Tuning a minibinder against a clostridial PH domain-containing protein

The binder covers a surface made of a greasy helix, a loop bearing methionine and tyrosine, and neighbouring strands with polar and basic side chains. The target is a PH domain-containing protein from Clostridia, possibly just one domain of it, and the binder is an 86-residue, three-helix miniprotein.

Target: MVSVIVLLYYSSQSTKVTFTDEGLRIHGMYGETIPWESIEKVNLLENPPTITMRTNGSALGSNLKGHFNTVEYGAVKLFINTSKSPYIHLQRSDKDIIINFNNSNETNRVYQEIIKHLTKNK

Starting binder: SEEEAERLLRRLIREARRKFRRFAREVERLFGRPMTEADFFVFQHMLDERYEARGVSDEILDETFAALHRLYRRYQARAAARAAAQ

Modelled complex:
Amino acid sequence: MVSVIVLLYYSSQSTKVTFTDEGLRIHGMYGETIPWESIEKVNLLENPPTITMRTNGSALGSNLKGHFNTVEYGAVKLFINTSKSPYIHLQRSDKDIIINFNNSNETNRVYQEIIKHLTKNK
Amino acid sequence: SEEEAERLLRRLIREARRKFRRFAREVERLFGRPMTEADFFVFQHMLDERYEARGVSDEILDETFAALHRLYRRYQARAAARAAAQ
Repeated sequence: MVSVIVLLYYSSQSTKVTFTDEGLRIHGMYGETIPWESIEKVNLLENPPTITMRTNGSALGSNLKGHFNTVEYGAVKLFINTSKSPYIHLQRSDKDIIINFNNSNETNRVYQEIIKHLTKNK
Repeated sequence: SEEEAERLLRRLIREARRKFRRFAREVERLFGRPMTEADFFVFQHMLDERYEARGVSDEILDETFAALHRLYRRYQARAAARAAAQ
């Protein structure tokens, strides 16, 4: 049922996102659609958050997904690979979201696309 | 309706718990050890793919996974207690 190959496969998966008219769709476990108008601020972070507790979150190696408590940002929803930098921090009135990808160029590209959507609506 | 959504959620949680227990038994049988966090991560990923394909909403999935995390914590506690006993 569970094999090393299956574990390696799932541990290597990068988070998938889709840019829609409504918002940013984060696919997979704990995924949601984040309406563009709900995003109050977006920043790039150099370092991963410091985890104090995993509430309803899962970790496999450096991949963290789901609900966590952090020192810097309080309760957040994570979609991150802690071995890669940078991280996109989406601030909203609800729980903040921090997301990155297995390729830093992809993370920077997605960040620029989010900025583009947020500034386009102004 | 809200009542139908609540019935669906209860049904999905029961189903997810059955699948969890089956998966845990298979891991124990095949590998001679309790299910680990890595095994549970794989289980969650596989279940998420299946439920998304059935059109289960993000909200219902989040609640279902909260129930699974409670079940996994109890499983971990029982496994740790057995290890401490011998």

Every structure and binding outcome here is computed, and nothing has been measured. Each mutant is compared with the template, the best design so far, and replaces it only by ranking higher. Residues belong to the binder unless marked as the target's.

L61, in helix 3, has no steady contact with the target. What does L61→K do?

Prediction: The rank holds about level. K61 only grazes target G28, probably too lightly to matter.

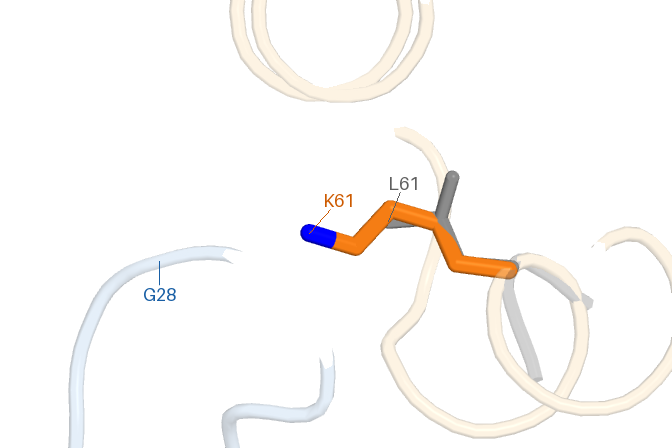
L61→K beside target G28, with the old side chain gray, the new one orange and target residues blue. Throughout, dashed lines are the polar contacts of just the one model drawn; only those that persist from model to model count as bonds in the text.

E26 in helix 1 rests on target M1, and A38 in helix 2 brushes target L7 and L60. How do E26→N and A38→L fare together?

Prediction: The mutant ranks far lower, with no reliable placement on the target. Leucine may fit poorly against the target helix, but either substitution could be responsible.

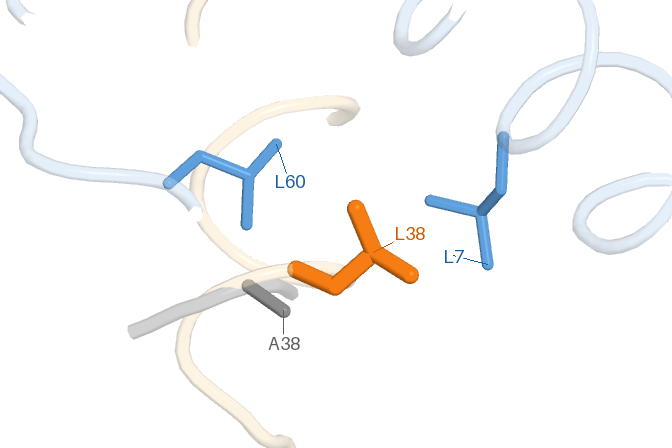
A38→L with target L7 and L60.

E52 in helix 2 lies lightly against target R25 and G28, while R73 in helix 3 hydrogen-bonds to the backbone of target T55. What follows from E52→Y with R73→L?

Prediction: Predicted affinity is much lower, and the binding mode is uncertain. Leucine cannot make arginine's side-chain bond, though the tyrosine may matter as much.

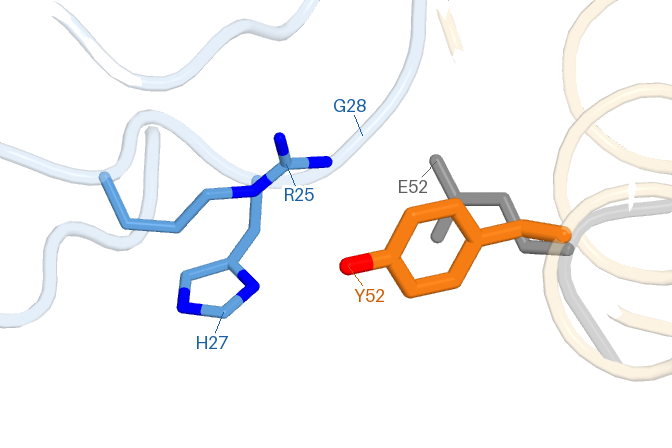
E52→Y laid onto the template's pose, with target R25, H27 and G28.

Q44 in helix 2 hydrogen-bonds to target Y30 and S58. What if Q44→A accompanies E52→Y, at the glutamate beside target R25?

Prediction: This is a far poorer predicted binder, with no dependable pose. Alanine cannot reach those partners, but E52→Y, shared with the previous mutant, is also suspect.

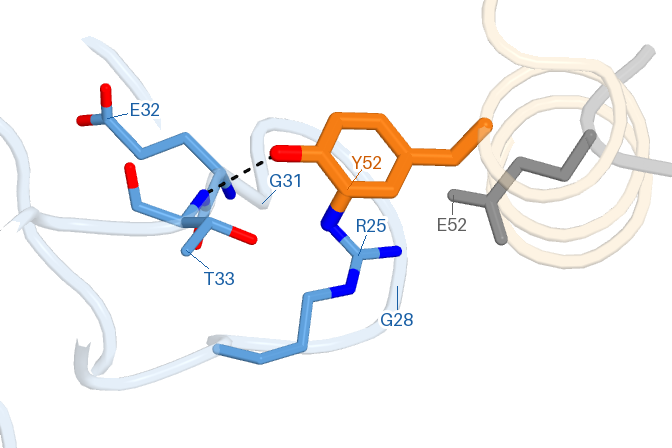
E52→Y near target R25, G28 and E32.

L30 in helix 1 skims target M1, and H45 in helix 2 sits against target Y10 and M29. How about L30→F with H45→E?

Prediction: The pair scores far below the template and finds no convincing placement. A carboxylate may be costly against those greasy side chains, although L30→F is not cleared.

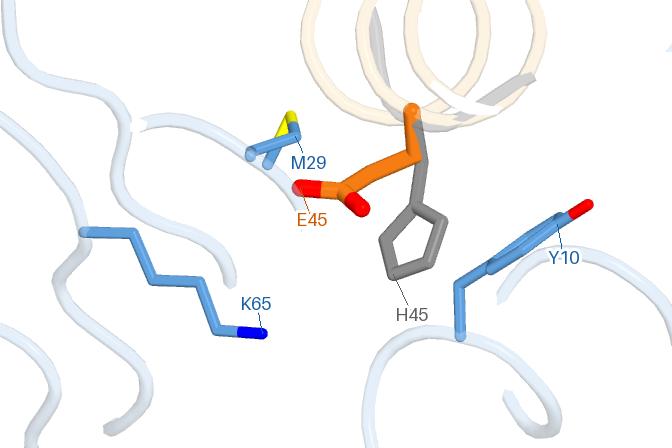
H45→E laid onto the template's pose, with target Y10, M29 and K65.

H69 in helix 3 hydrogen-bonds to target Y30 and leans on target N56 and G57. Where does H69→Q lead?

Prediction: The mutant ranks higher and becomes the template. Q69 bonds to the backbone of target G57, and F41 gains contact with target Y10 and S11, though Q44 and R73 lose bonds to target S58 and T55. A flexible amide may suit the exposed strand backbone better than a ring.

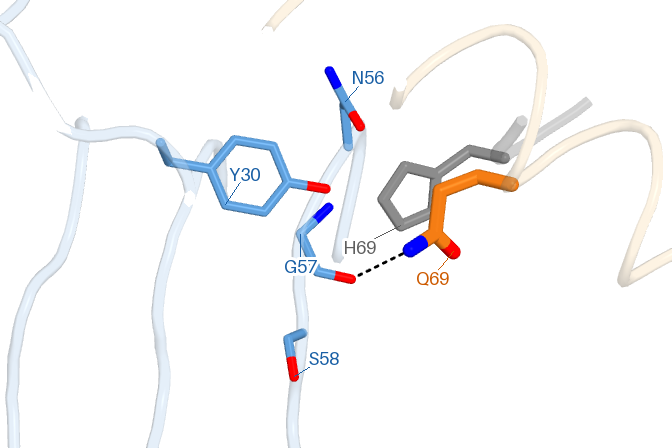
H69→Q with target Y30, N56, G57 and S58.

A38 now rests on target L7, while Q44 touches target M29 and bonds to target Y30. What comes of A38→I with Q44→K?

Prediction: Predicted affinity is about unchanged. I38 stays on target L7 and K44 bonds to target Y30 and S58, but V42 loses contact with target V6 and L7. Gains and losses may cancel.

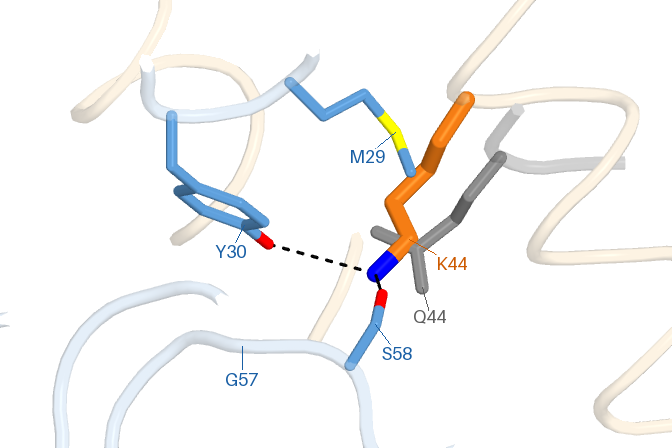
Q44→K with target M29, Y30, G57 and S58.

E15, in helix 1, makes no lasting target contact. What is the effect of E15→I?

Prediction: It is predicted to bind far more weakly, with no trustworthy pose. The contacts do not explain this.

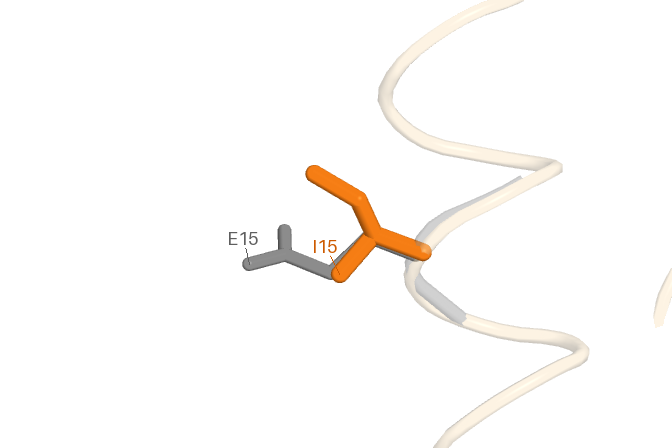
E15→I laid onto the template's pose, with no target residue close enough to draw.

E49 in helix 2 lies against target Y10 and hydrogen-bonds to it, and Q69 holds the backbone of target G57. How do E49→D and Q69→K compare?

Prediction: They rank far lower, leaving the placement unresolved. Aspartate may fall short of the tyrosine, or lysine may be unwelcome near target R54.

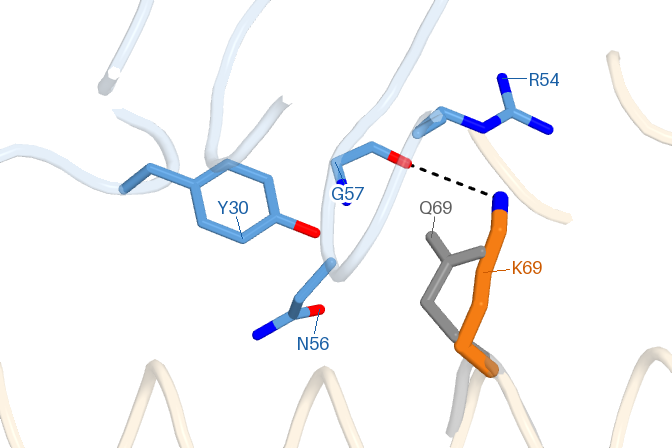
Q69→K with target Y30, R54, N56 and G57.

E37 in helix 2 forms a salt bridge with target R54. What happens with E37→S?

Prediction: The mutant scores about even with the template. S37 has no steady partner, so the bridge apparently adds little, as is common when water competes for the charges.

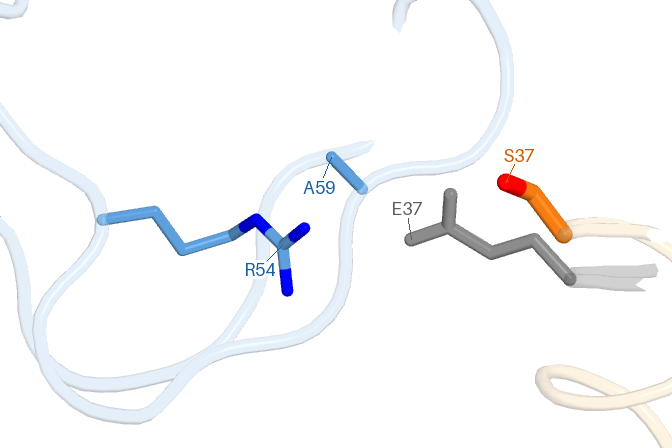
E37→S with target R54 and A59.

Q44 touches target M29 and bonds to target Y30. What does Q44→K do alone?

Prediction: It is predicted to bind more weakly. K44 bonds to target Y30, S58 and the G57 backbone, but Q69 loses its bond to that glycine, and F41 and E49 shed some packing. Lysine may simply take over a partner already served.

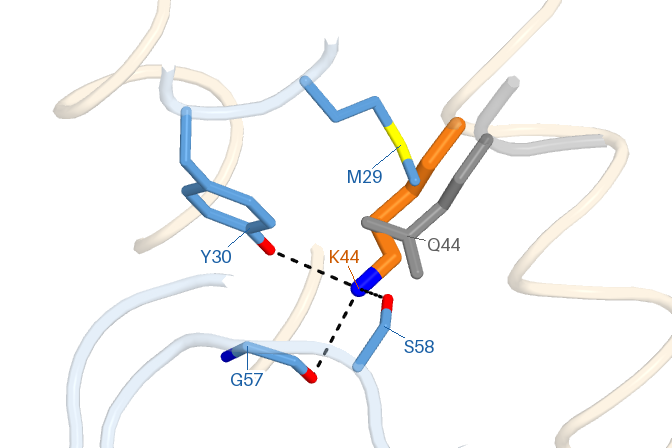
Q44→K with target M29, Y30, G57 and S58.

F41 in helix 2 nestles among target L7, Y10, S11, M29 and L60, near Q44's bond to target Y30. What about F41→W with Q44→M?

Prediction: The rank is much the same. W41 trades target Y10 and S11 for G57 and S58, while M44 stays on target M29. Q69 takes over the bond to target Y30, which may compensate for methionine's lack of a polar tip.

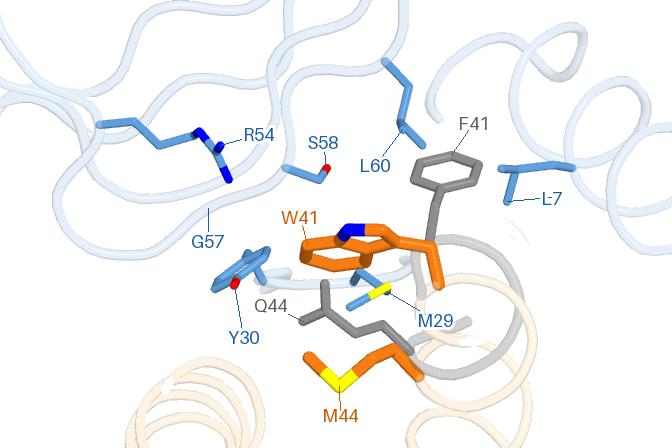
F41→W and Q44→M with target L7, M29, Y30, S58 and L60.

E52 only just reaches target G28. How does E52→S fare?

Prediction: Predicted affinity is far lower, and no credible pose emerges. So light a contact does not explain it. Losing negative charge near target R25 is one possibility, consistent with both E52→Y mutants.

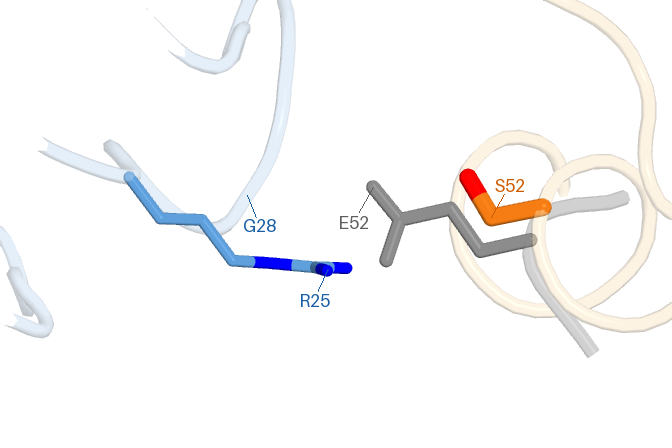
E52→S with target R25 and G28.

Q44 and D48, a helical turn apart, both touch target M29, and Q44 bonds to target Y30. What results from Q44→K with D48→F?

Prediction: This is a better predicted binder and the new template. F48 covers target G28 and M29. K44 bonds to target Y30, G57 and S58, despite the like charge of target R54 nearby. Since Q44→K alone ranks lower, phenylalanine probably supplies the gain, its ring suiting the glycine and methionine better than a carboxylate.

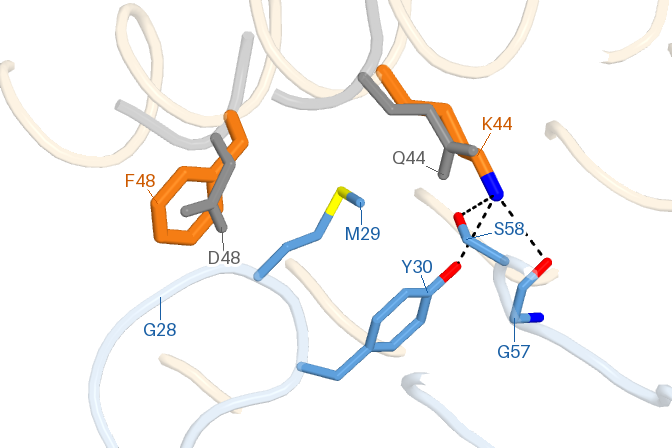
Q44→K and D48→F with target G28, M29, Y30, G57 and S58.

F41 now contacts target L7, Y10, S58 and L60, and H45 contacts target Y10 and M29. Where do F41→W and H45→F leave the design?

Prediction: It scores far below the template, without a reliable pose. An earlier template tolerates W41 alongside M44, so F45 or the combined bulk may be the trouble.

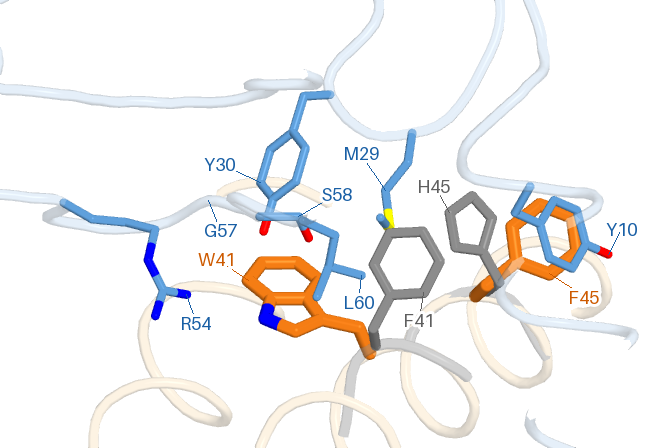
F41→W and H45→F laid onto the template's pose, with target Y10, M29, Y30 and L60.

E37 pairs with target R54, and F65 in helix 3 lies on target M29 and Y30. What do E37→D and F65→W bring?

Prediction: The mutant is predicted to bind much more weakly, its placement uncertain. Because E37→S is neutral in an earlier template, crowding by tryptophan seems the likelier cause.

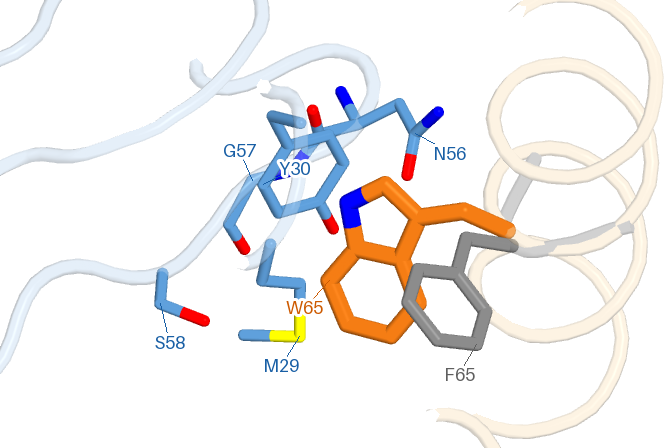
F65→W laid onto the template's pose, with target M29, Y30 and N56.

E6 in helix 1 has no steady target partner, and A38 rests on target L7. How does E6→R combine with A38→I?

Prediction: The pair ranks higher and is carried forward. R6 also lacks a partner, and I38 merely brushes target V4 and L8. F41 regains target M29 and Q69 its bond to target G57, while H45 and E49 lose interactions with target Y10. The binder may seat itself differently, but neither substitution can be credited alone.

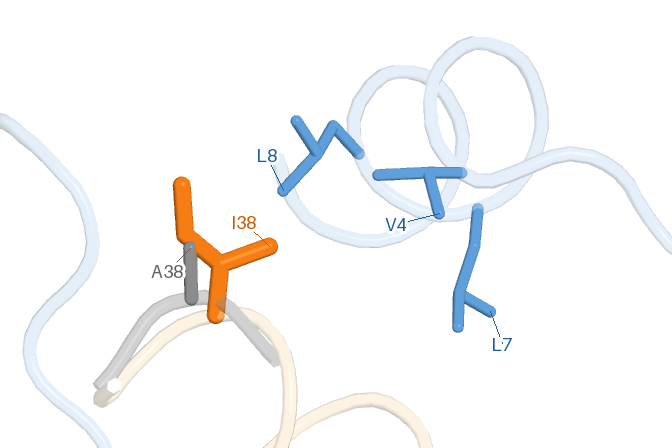
A38→I with target V4, L7 and L8.

E37 bridges to target R54. D62 in helix 3 hydrogen-bonds to target N56 and H67 and forms a salt bridge with target K77. What follows from E37→S with D62→L?

Prediction: Predicted affinity is far lower, with no convincing pose. E37→S alone is neutral in an earlier template, which points to leucine's inability to serve this polar cluster.

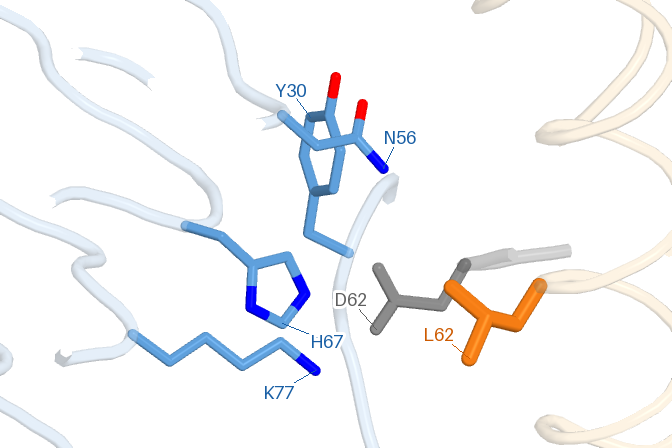
D62→L with target Y30, N56, H67 and K77.

The best design carries E6→R, A38→I, Q44→K, D48→F and H69→Q. It ranks far higher than the start, and its interface is predicted with confidence.

Final binder: SEEEARRLLRRLIREARRKFRRFAREVERLFGRPMTEIDFFVFKHMLFERYEARGVSDEILDETFAALQRLYRRYQARAAARAAAQ

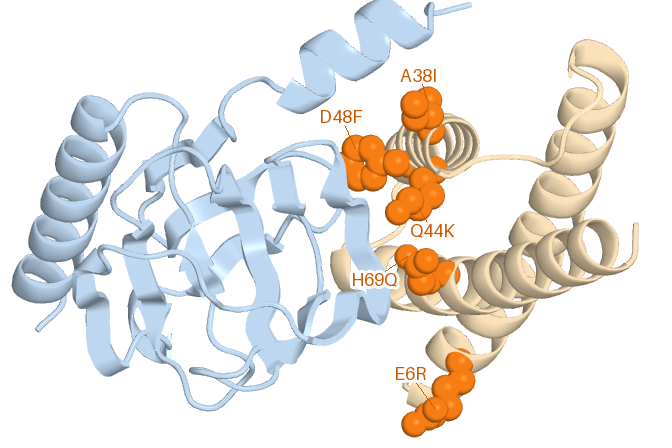
The final complex, target pale blue and binder pale orange, with side chains that differ from the start as orange spheres.

The predictions favor a binder that surrounds target M29 with phenylalanines at 41, 48 and 65, while F41, V42 and H45 cover target L7. Along the strands they favor polar groups: glutamine at 69 for the target G57 backbone, aspartate at 62 for target N56, H67 and K77, and D58 retained opposite target R25. Lysine at 44 serves target Y30 and S58, but appears in higher-ranking designs only alongside F48. The salt bridge from E37 looks dispensable.

They argue against Q44→K alone and against E52→S or E15→I, even though E52 and E15 make little or no contact. On the weaker evidence of paired substitutions, they also disfavor a greasy residue at 62, tryptophan at 65, and glutamate or phenylalanine at 45.